# Tuning a nanobody against a bacterial Trm112 family protein

The target is a small bacterial protein of the Trm112 family. Its binding site combines a largely hydrophobic strand with neighboring loops and helical residues. Every structure and binding outcome described here is a computational prediction, not a measurement.

Target sequence: MISDQLLEILRCPQDRSALHHADADQIQRINERIKSQELTNVGGERVKKQLDGGLIRESGDLLYPVIEQIAVMLPDEAIDLTSTN

Starting nanobody (VHH) sequence: EVQLVESGGGLVQPGGSLTLSCAASGFTVSTSLMAWYRQAPGKKRELVAYILPKGKTNYMDSVKGRFTISRDNAKNSVYLQMNSLRAEDTAVYYCAKSDEGFLLPDAEGIDYWGQGTLVTVSS

Predicted structure:
């Protein structure tokens, strides 16, 4: 679980905006798409590992995965939330 | 006092192999986020490989299949096995430790660095 203190200081590595936790329902829906092999990250790789959580930047368009309670703040591993299709 | 000491760098021909070592003191490697970064002349320090506390690893695309990060808990050390080396792998390689629970591409958020070890791949 990413602490509130850490979340307060973390910023998106691309646009420097603040981050917030994705809610549990959103993570569940993402994990279902991962299980169905229907999710590709920004870097073009199919996402295979289920997420423990996610951090969403201020504009709401990108989610950074949380795995093993580590925020993986790597742009290529991010998930584009605007590509609903 | 946290210290990271890299060794194992040197001159190698293309296609060759090297093993880099990072001896750690002042903390336990097996419960830490550990990474290798490299810096080629005139470029920014970039992430090469990481290992999460529970053992998950990943690599930058250009080294996948050629480099392997590992650790030895009894020796409190982290390693980078580098095979099939290429001229573009020439850089100073740094061992890195983060306490912060996050991983960034450009070394922001790294709390501790070693001194670096130079790897030169002659063409």
């Amino acid at each position: 679980m990413i602490s509130d203190q850490l979340l307060e200081i973390l910023r998106c590595p691309q646009d420097r905006s603040a981050l917030h936790h994705a809610d549990a329902d959103q993570i569940q829906r993402i994990n279902e798409r991962i299980k169905s092999q229907e999710l590709t990250n920004v870097g073009g790789e199919r996402v295979k590992k289920q997420l423990d959580g996610g951090l969403i930047r201020e504009s709401g368009d990108l989610l950074y995965p949380v795995i093993e309670q580590i925020a993986v703040m790597l742009p290529d591993e991010a998930i584009d939330l605007t590509s609903t299709n | 006092e946290v210290q990271l000491v890299e060794s194992g760098g040197g001159l190698v021909q293309p296609g060759g192999s090297l093993t880099l070592s990072c001896a750690a003191s002042g903390f336990t490697v097996s419960t830490s986020l550990m990474a290798w970064y490299r810096q080629a002349p005139g470029k920014k320090r970039e992430l090469v490989a990481y290992i999460l506390p529970k053992g998950k690893t990943n690599y930058m695309d250009s080294v996948k299949g050629r480099f392997t990060i590992s650790r030895d808990n009894a020796k409190n050390s982290v390693y980078l096995q580098m095979n099939s080396l290429r001229a573009e792998d020439t850089a100073v390689y740094y061992c890195a430790k983060s306490d912060e629970g996050f991983l960034l591409p450009d070394a922001e958020g790294i709390d501790y660095w070693g001194q670096g070890t130079l790897v030169t791949v002659s063409s």

Residues are numbered sequentially along each chain, without an antibody numbering scheme. In the starting model, the binder's CDR3 hydrogen-bonds to the backbone of target A71 and M73, while its CDR2 lies against target I67, E68, I70 and L74. Each mutant is built from and compared with the current lead, which is initially the starting design.

## 1. L103F

L103F in CDR3 is predicted to be severely damaging. The binder's L103 forms backbone hydrogen bonds with target A71 and M73 and rests against L74. With phenylalanine, the complex cannot be modelled reliably, perhaps because a rigid ring fits poorly where the backbones meet.

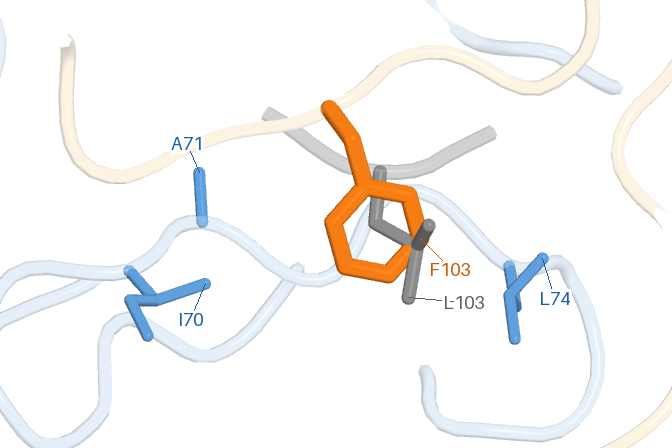
L103F near target I70, A71 and L74, with the old side chain in gray, the new one in orange and target residues in blue. The close-ups each come from a single predicted structure, whose polar contacts are dashed; the text counts only contacts that most of the models share.

## 2. E100L

The CDR3 mutation E100L is predicted to impair binding. Glutamate only grazes target L6, yet the leucine mutant has no dependable placement on the target. So faint a contact does not explain the loss, though a mostly exposed position may disfavor a hydrophobic side chain.

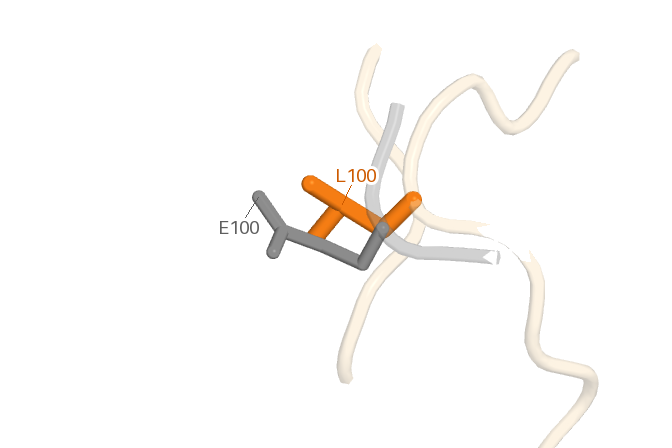
E100L, with no target residue close enough to be drawn.

## 3. F102W

F102W is expected to give a much weaker binder. Phenylalanine at this CDR3 position nestles among target L6, L10 and A71, whereas tryptophan leaves the binding mode uncertain. Both are aromatic, so the likely problem is fitting the larger indole into this hydrophobic patch.

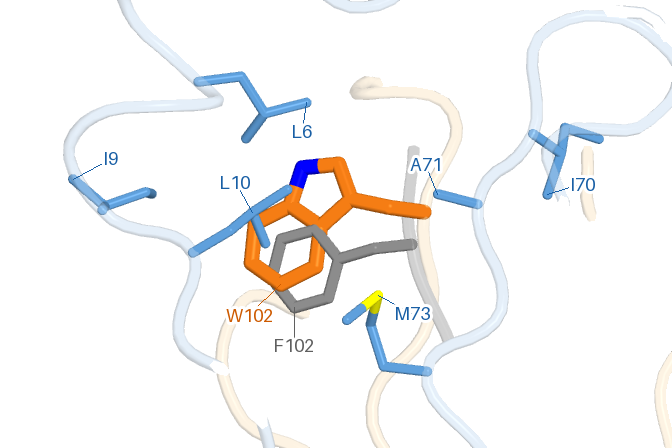
F102W among target L6, I9, L10, I70, A71 and M73.

## 4. P105Y

P105Y, also in CDR3, is predicted to be strongly deleterious. Proline sits against target P13, L74 and P75, and no trustworthy complex emerges with tyrosine. The mutation adds bulk and removes proline's backbone restraint, and either change could unsettle the loop.

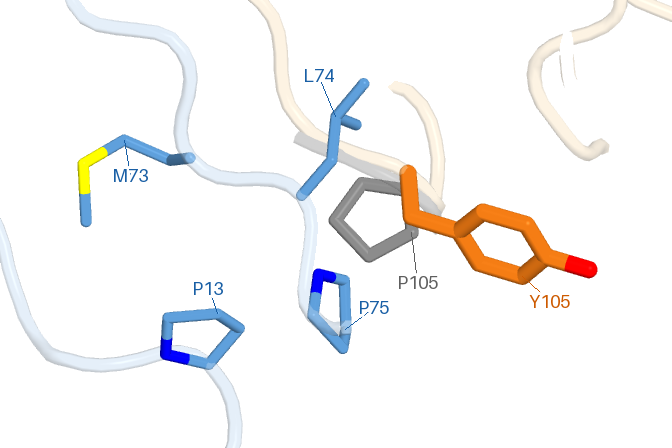
P105Y beside target P13, M73, L74 and P75.

## 5. K54G

With K54G in CDR2, the nanobody is predicted to bind more weakly. Lysine lies against target E68 and shares a backbone hydrogen bond with it, while the glycine mutant's position is unresolved. Glycine can still make backbone bonds, so lost side-chain contact or added flexibility may be responsible.

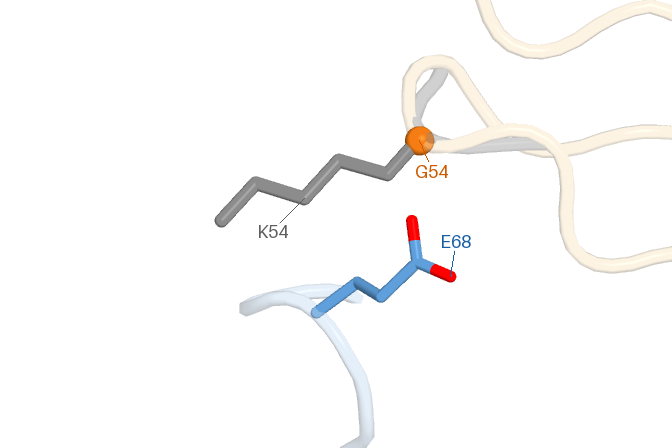
K54G near target E68, with the mutant laid onto the earlier design's pose.

## 6. L104V

L104V is predicted to impair binding greatly. This CDR3 leucine spans target P13 and M73, but valine yields no reliable arrangement of the two proteins. Being shorter and branched nearer the backbone, valine may fail to reach that surface.

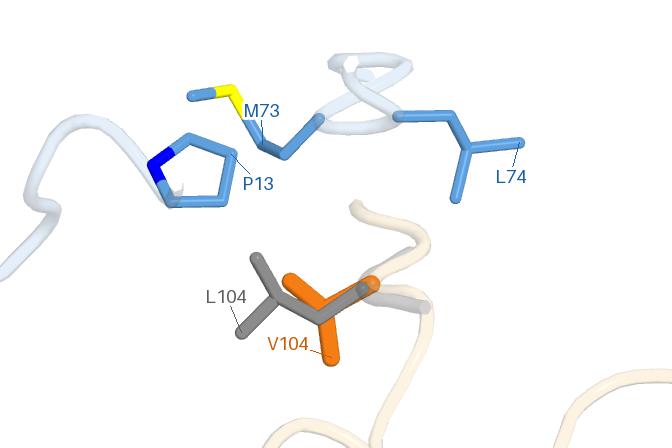
L104V alongside target P13, M73 and L74.

## 7. L103I

L103I is predicted to improve binding. Isoleucine preserves leucine's backbone hydrogen bonds to target A71 and M73 and its contact with L74, and it also touches V72. Over in CDR2, binder L52 gains a contact with target I67.

The two side chains are isomers, which suggests that shape matters here: moving the branch toward the backbone may fit the target strand more closely. This mutant becomes the current lead.

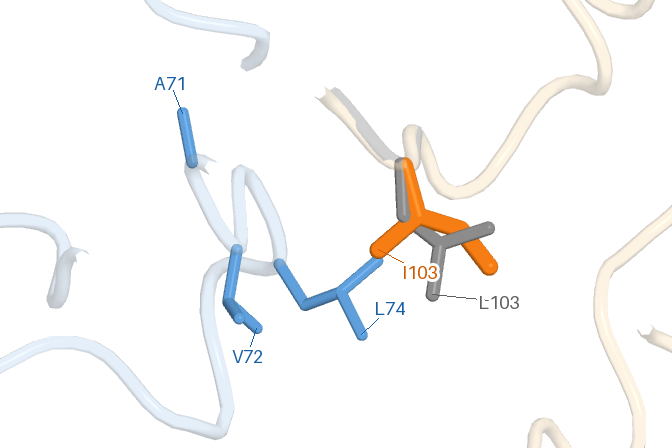
L103I beside target A71, V72 and L74.

## 8. K54Q

Adding K54Q is predicted to be highly damaging. Lysine's side-chain contact and backbone hydrogen bond with target E68 give way to an ill-defined complex. Glutamine retains much of lysine's length but, like glycine, is uncharged, so a positive charge near this glutamate may matter.

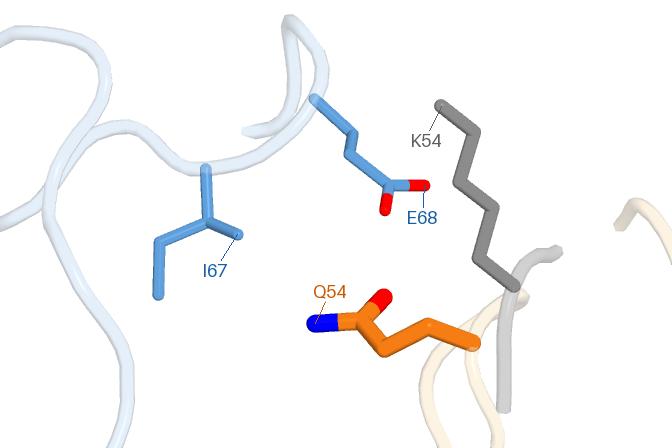
K54Q next to target I67 and E68.

## 9. I103M

The I103M mutant is expected to be a far weaker binder. Isoleucine contacts target V72 and L74 beside the paired backbones, while methionine produces no convincing fit. Hydrophobicity alone seems insufficient, and a flexible, unbranched chain may support this pairing less well.

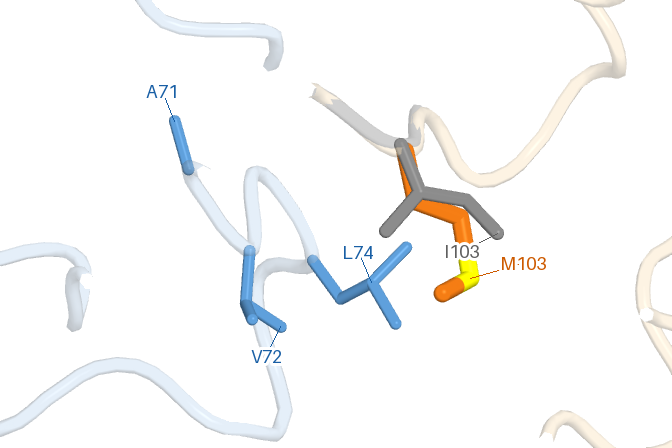
I103M near target A71, V72 and L74.

## 10. P105W

P105W is predicted to weaken binding sharply. Proline fits against target P13, L74 and P75, but with tryptophan the nanobody cannot be placed with any certainty. Together with P105Y, this suggests that large aromatics do not suit this part of CDR3.

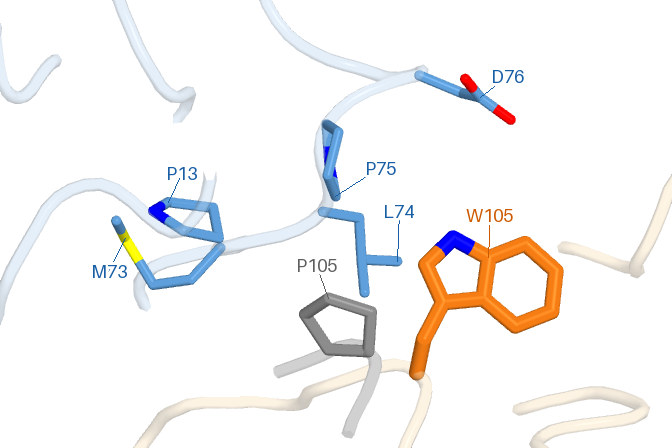
P105W with target P13, M73, L74, P75 and D76.

## 11. E100K

The charge reversal E100K is predicted to be advantageous. In the current lead, glutamate has no persistent target contact, and lysine merely brushes target L6, so direct contacts do not account for the gain.

The target has more acidic than basic residues, making longer-range attraction a plausible reason. The current lead now carries E100K+L103I.

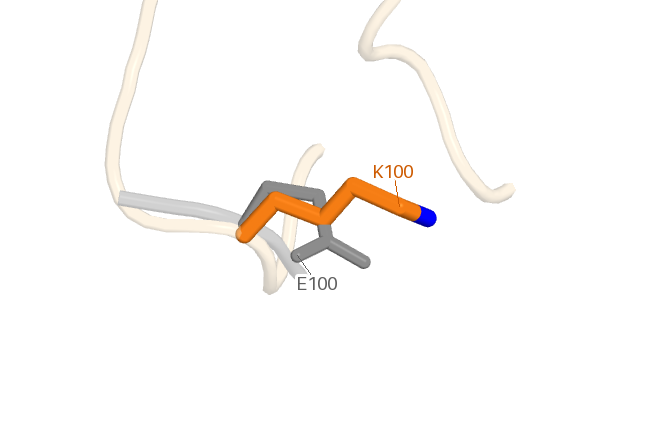
E100K, with no target residue near enough to show.

## 12. K100Y

K100Y is predicted to be very deleterious. Lysine has only a glancing contact with target L6, yet tyrosine leaves the whole interface in doubt. As with leucine earlier, an uncharged and more hydrophobic side chain appears unsuited to this peripheral position.

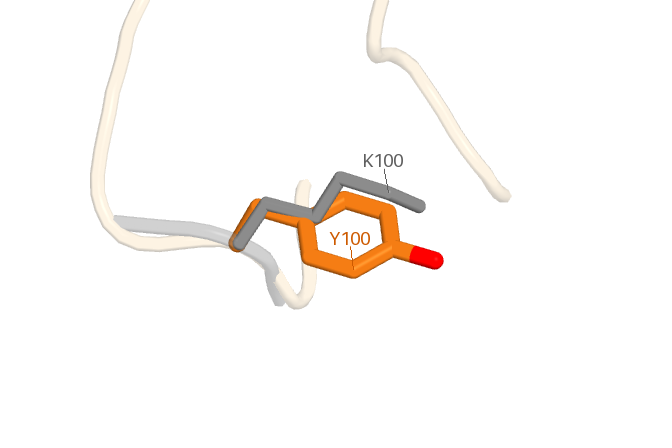
K100Y, with no target residue within drawing range.

## 13. I103F

With I103F, the nanobody is predicted to bind far more weakly. Isoleucine's backbone bonds and its contacts with target V72 and L74 are replaced by an unreliable model. Phenylalanine fares badly here in both backgrounds, strengthening the inference that the ring does not fit.

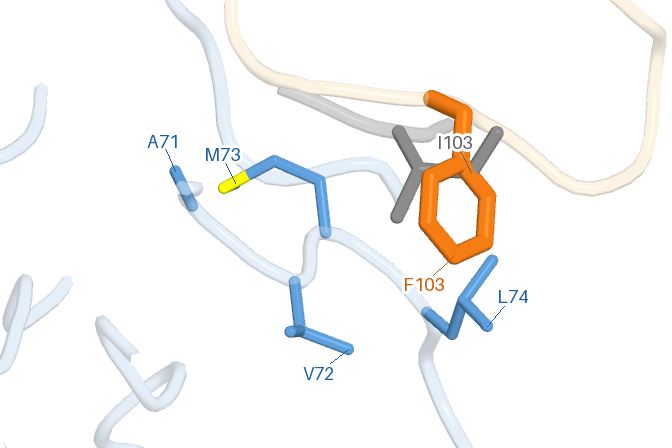
I103F alongside target A71, V72, M73 and L74.

## 14. I103L

The reversion I103L is predicted to impair binding. Leucine keeps the backbone hydrogen bonds to target A71 and M73 and still meets L74, but the V72 contact disappears. This mirrors L103I and supports the idea that reaching target V72 contributes to isoleucine's advantage. The current lead keeps I103.

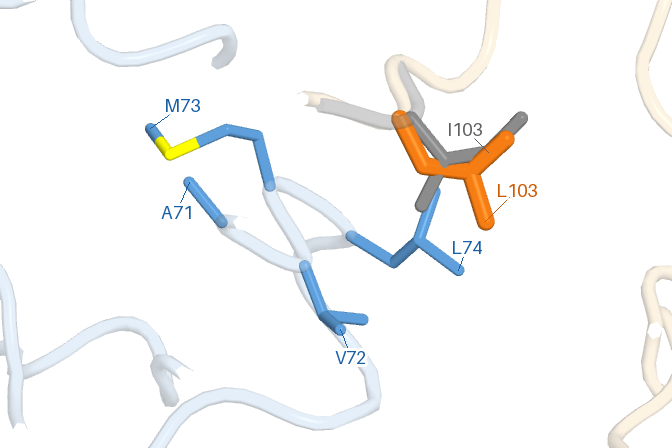
I103L beside target A71, V72, M73 and L74.

## 15. K100R

K100R is predicted to be neutral. Arginine, like lysine, only skims target L6. Their similar performance is consistent with positive charge mattering more here than exact shape. Lysine stays in the current lead.

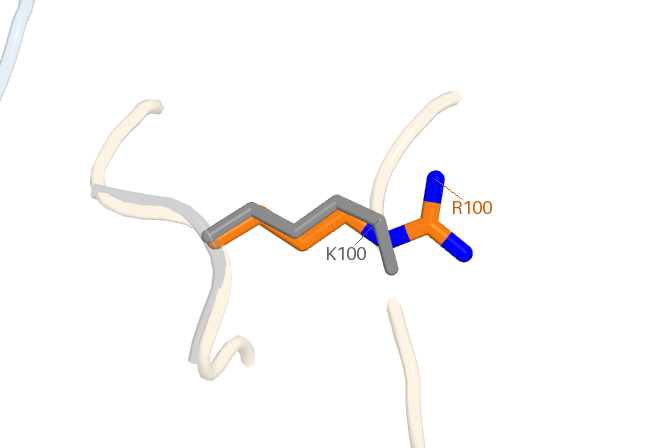
K100R, with no target residue close enough to appear.

## 16. L52T

L52T in CDR2 is predicted to be severely damaging. In the current lead, leucine lies across target I67, E68 and I70, whereas the threonine mutant has no well-defined binding mode. A shorter, more polar side chain probably covers the target's isoleucines poorly.

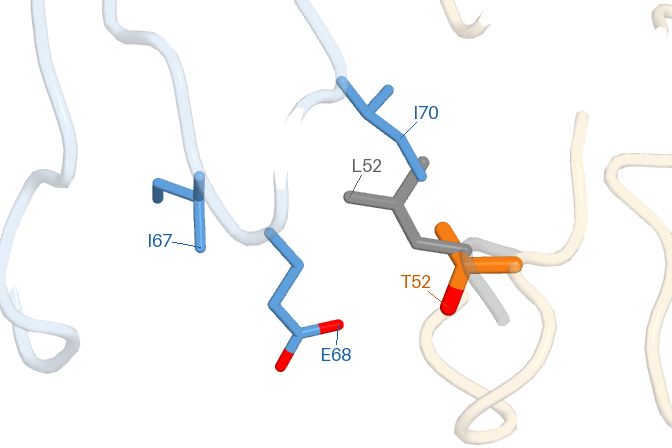
L52T near target I67, E68 and I70.

## 17. L104M

The L104M mutant is predicted to bind more tightly. Leucine in the current lead rests against target M73, and so does methionine, leaving the gain unexplained by any new partner.

A longer, more flexible chain may settle better onto this surface, which would also fit the poor result with the shorter valine. L104M joins the current lead.

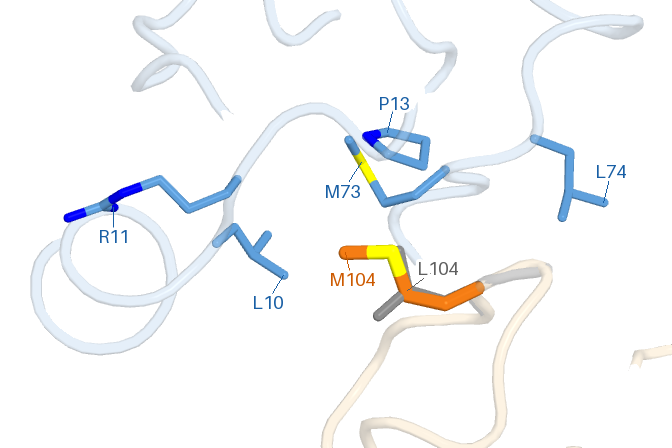
L104M among target L10, R11, P13, M73 and L74.

## 18. I103W

I103W is expected to make a much weaker binder. Isoleucine hydrogen-bonds through its backbone to target A71 and M73 and touches V72 and L74, but tryptophan gives no credible complex. As with phenylalanine, aromatic bulk probably interferes with the backbone pairing.

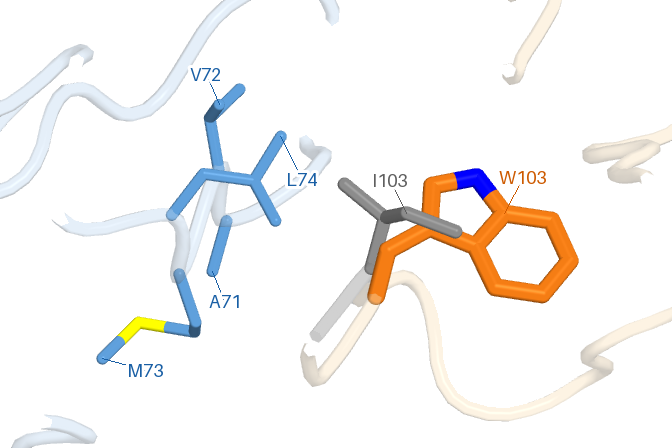
I103W next to target A71, V72, M73 and L74.

## The final design and what this target wants

The best design overall is E100K+L103I+L104M, which is predicted to bind far more tightly than the starting nanobody. Its interface is modelled with confidence.

Final sequence: EVQLVESGGGLVQPGGSLTLSCAASGFTVSTSLMAWYRQAPGKKRELVAYILPKGKTNYMDSVKGRFTISRDNAKNSVYLQMNSLRAEDTAVYYCAKSDKGFIMPDAEGIDYWGQGTLVTVSS

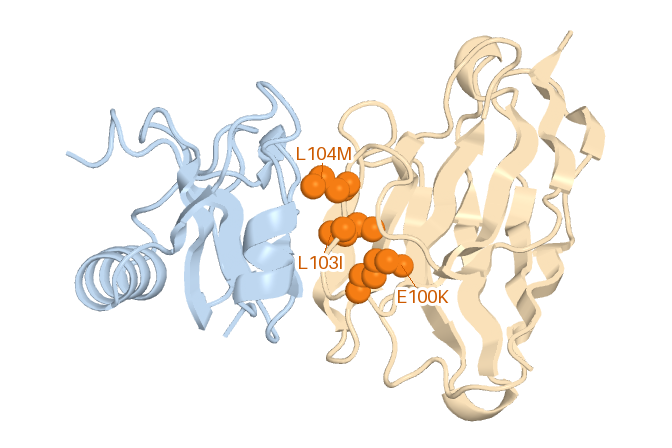
The whole final complex, with the target in pale blue, the binder in pale orange and the side chains that differ from the start as orange spheres.

The predictions favor a CDR3 that pairs its backbone with the target's, through binder G101 and I103, and surrounds that pairing with closely fitting hydrophobic side chains. Phenylalanine at binder position 102 covers target L6, L10 and A71. Isoleucine is preferred at 103, where it reaches target V72 and L74, with leucine the runner-up. Methionine at 104 meets target M73, and proline at 105 sits against target P13 and L74. At peripheral position 100, lysine or arginine is favored despite minimal contact.

In CDR2, the predictions favor leucine at 52 across target I67, E68 and I70, and lysine at 54 beside target E68. The final model also places binder L33 against target I70, binder L47 and Y50 against target L74, and binder Y50, K56 and N58 in polar interactions with target E77. Binder K64 forms a salt bridge with target E45, while binder D61 lies near the like-charged target D76. These additional binder positions are not mutated here, so their preferences remain open.

The predictions argue against aromatics or methionine at binder position 103, tryptophan at 102, large aromatics at 105, and leucine or tyrosine at 100. They also disfavor shortening 52 to threonine or 104 to valine, and exchanging K54 for glycine or glutamine. Overall, they favor modest adjustments of hydrophobic shape at the center of the interface, with positive charge at positions 54 and 100.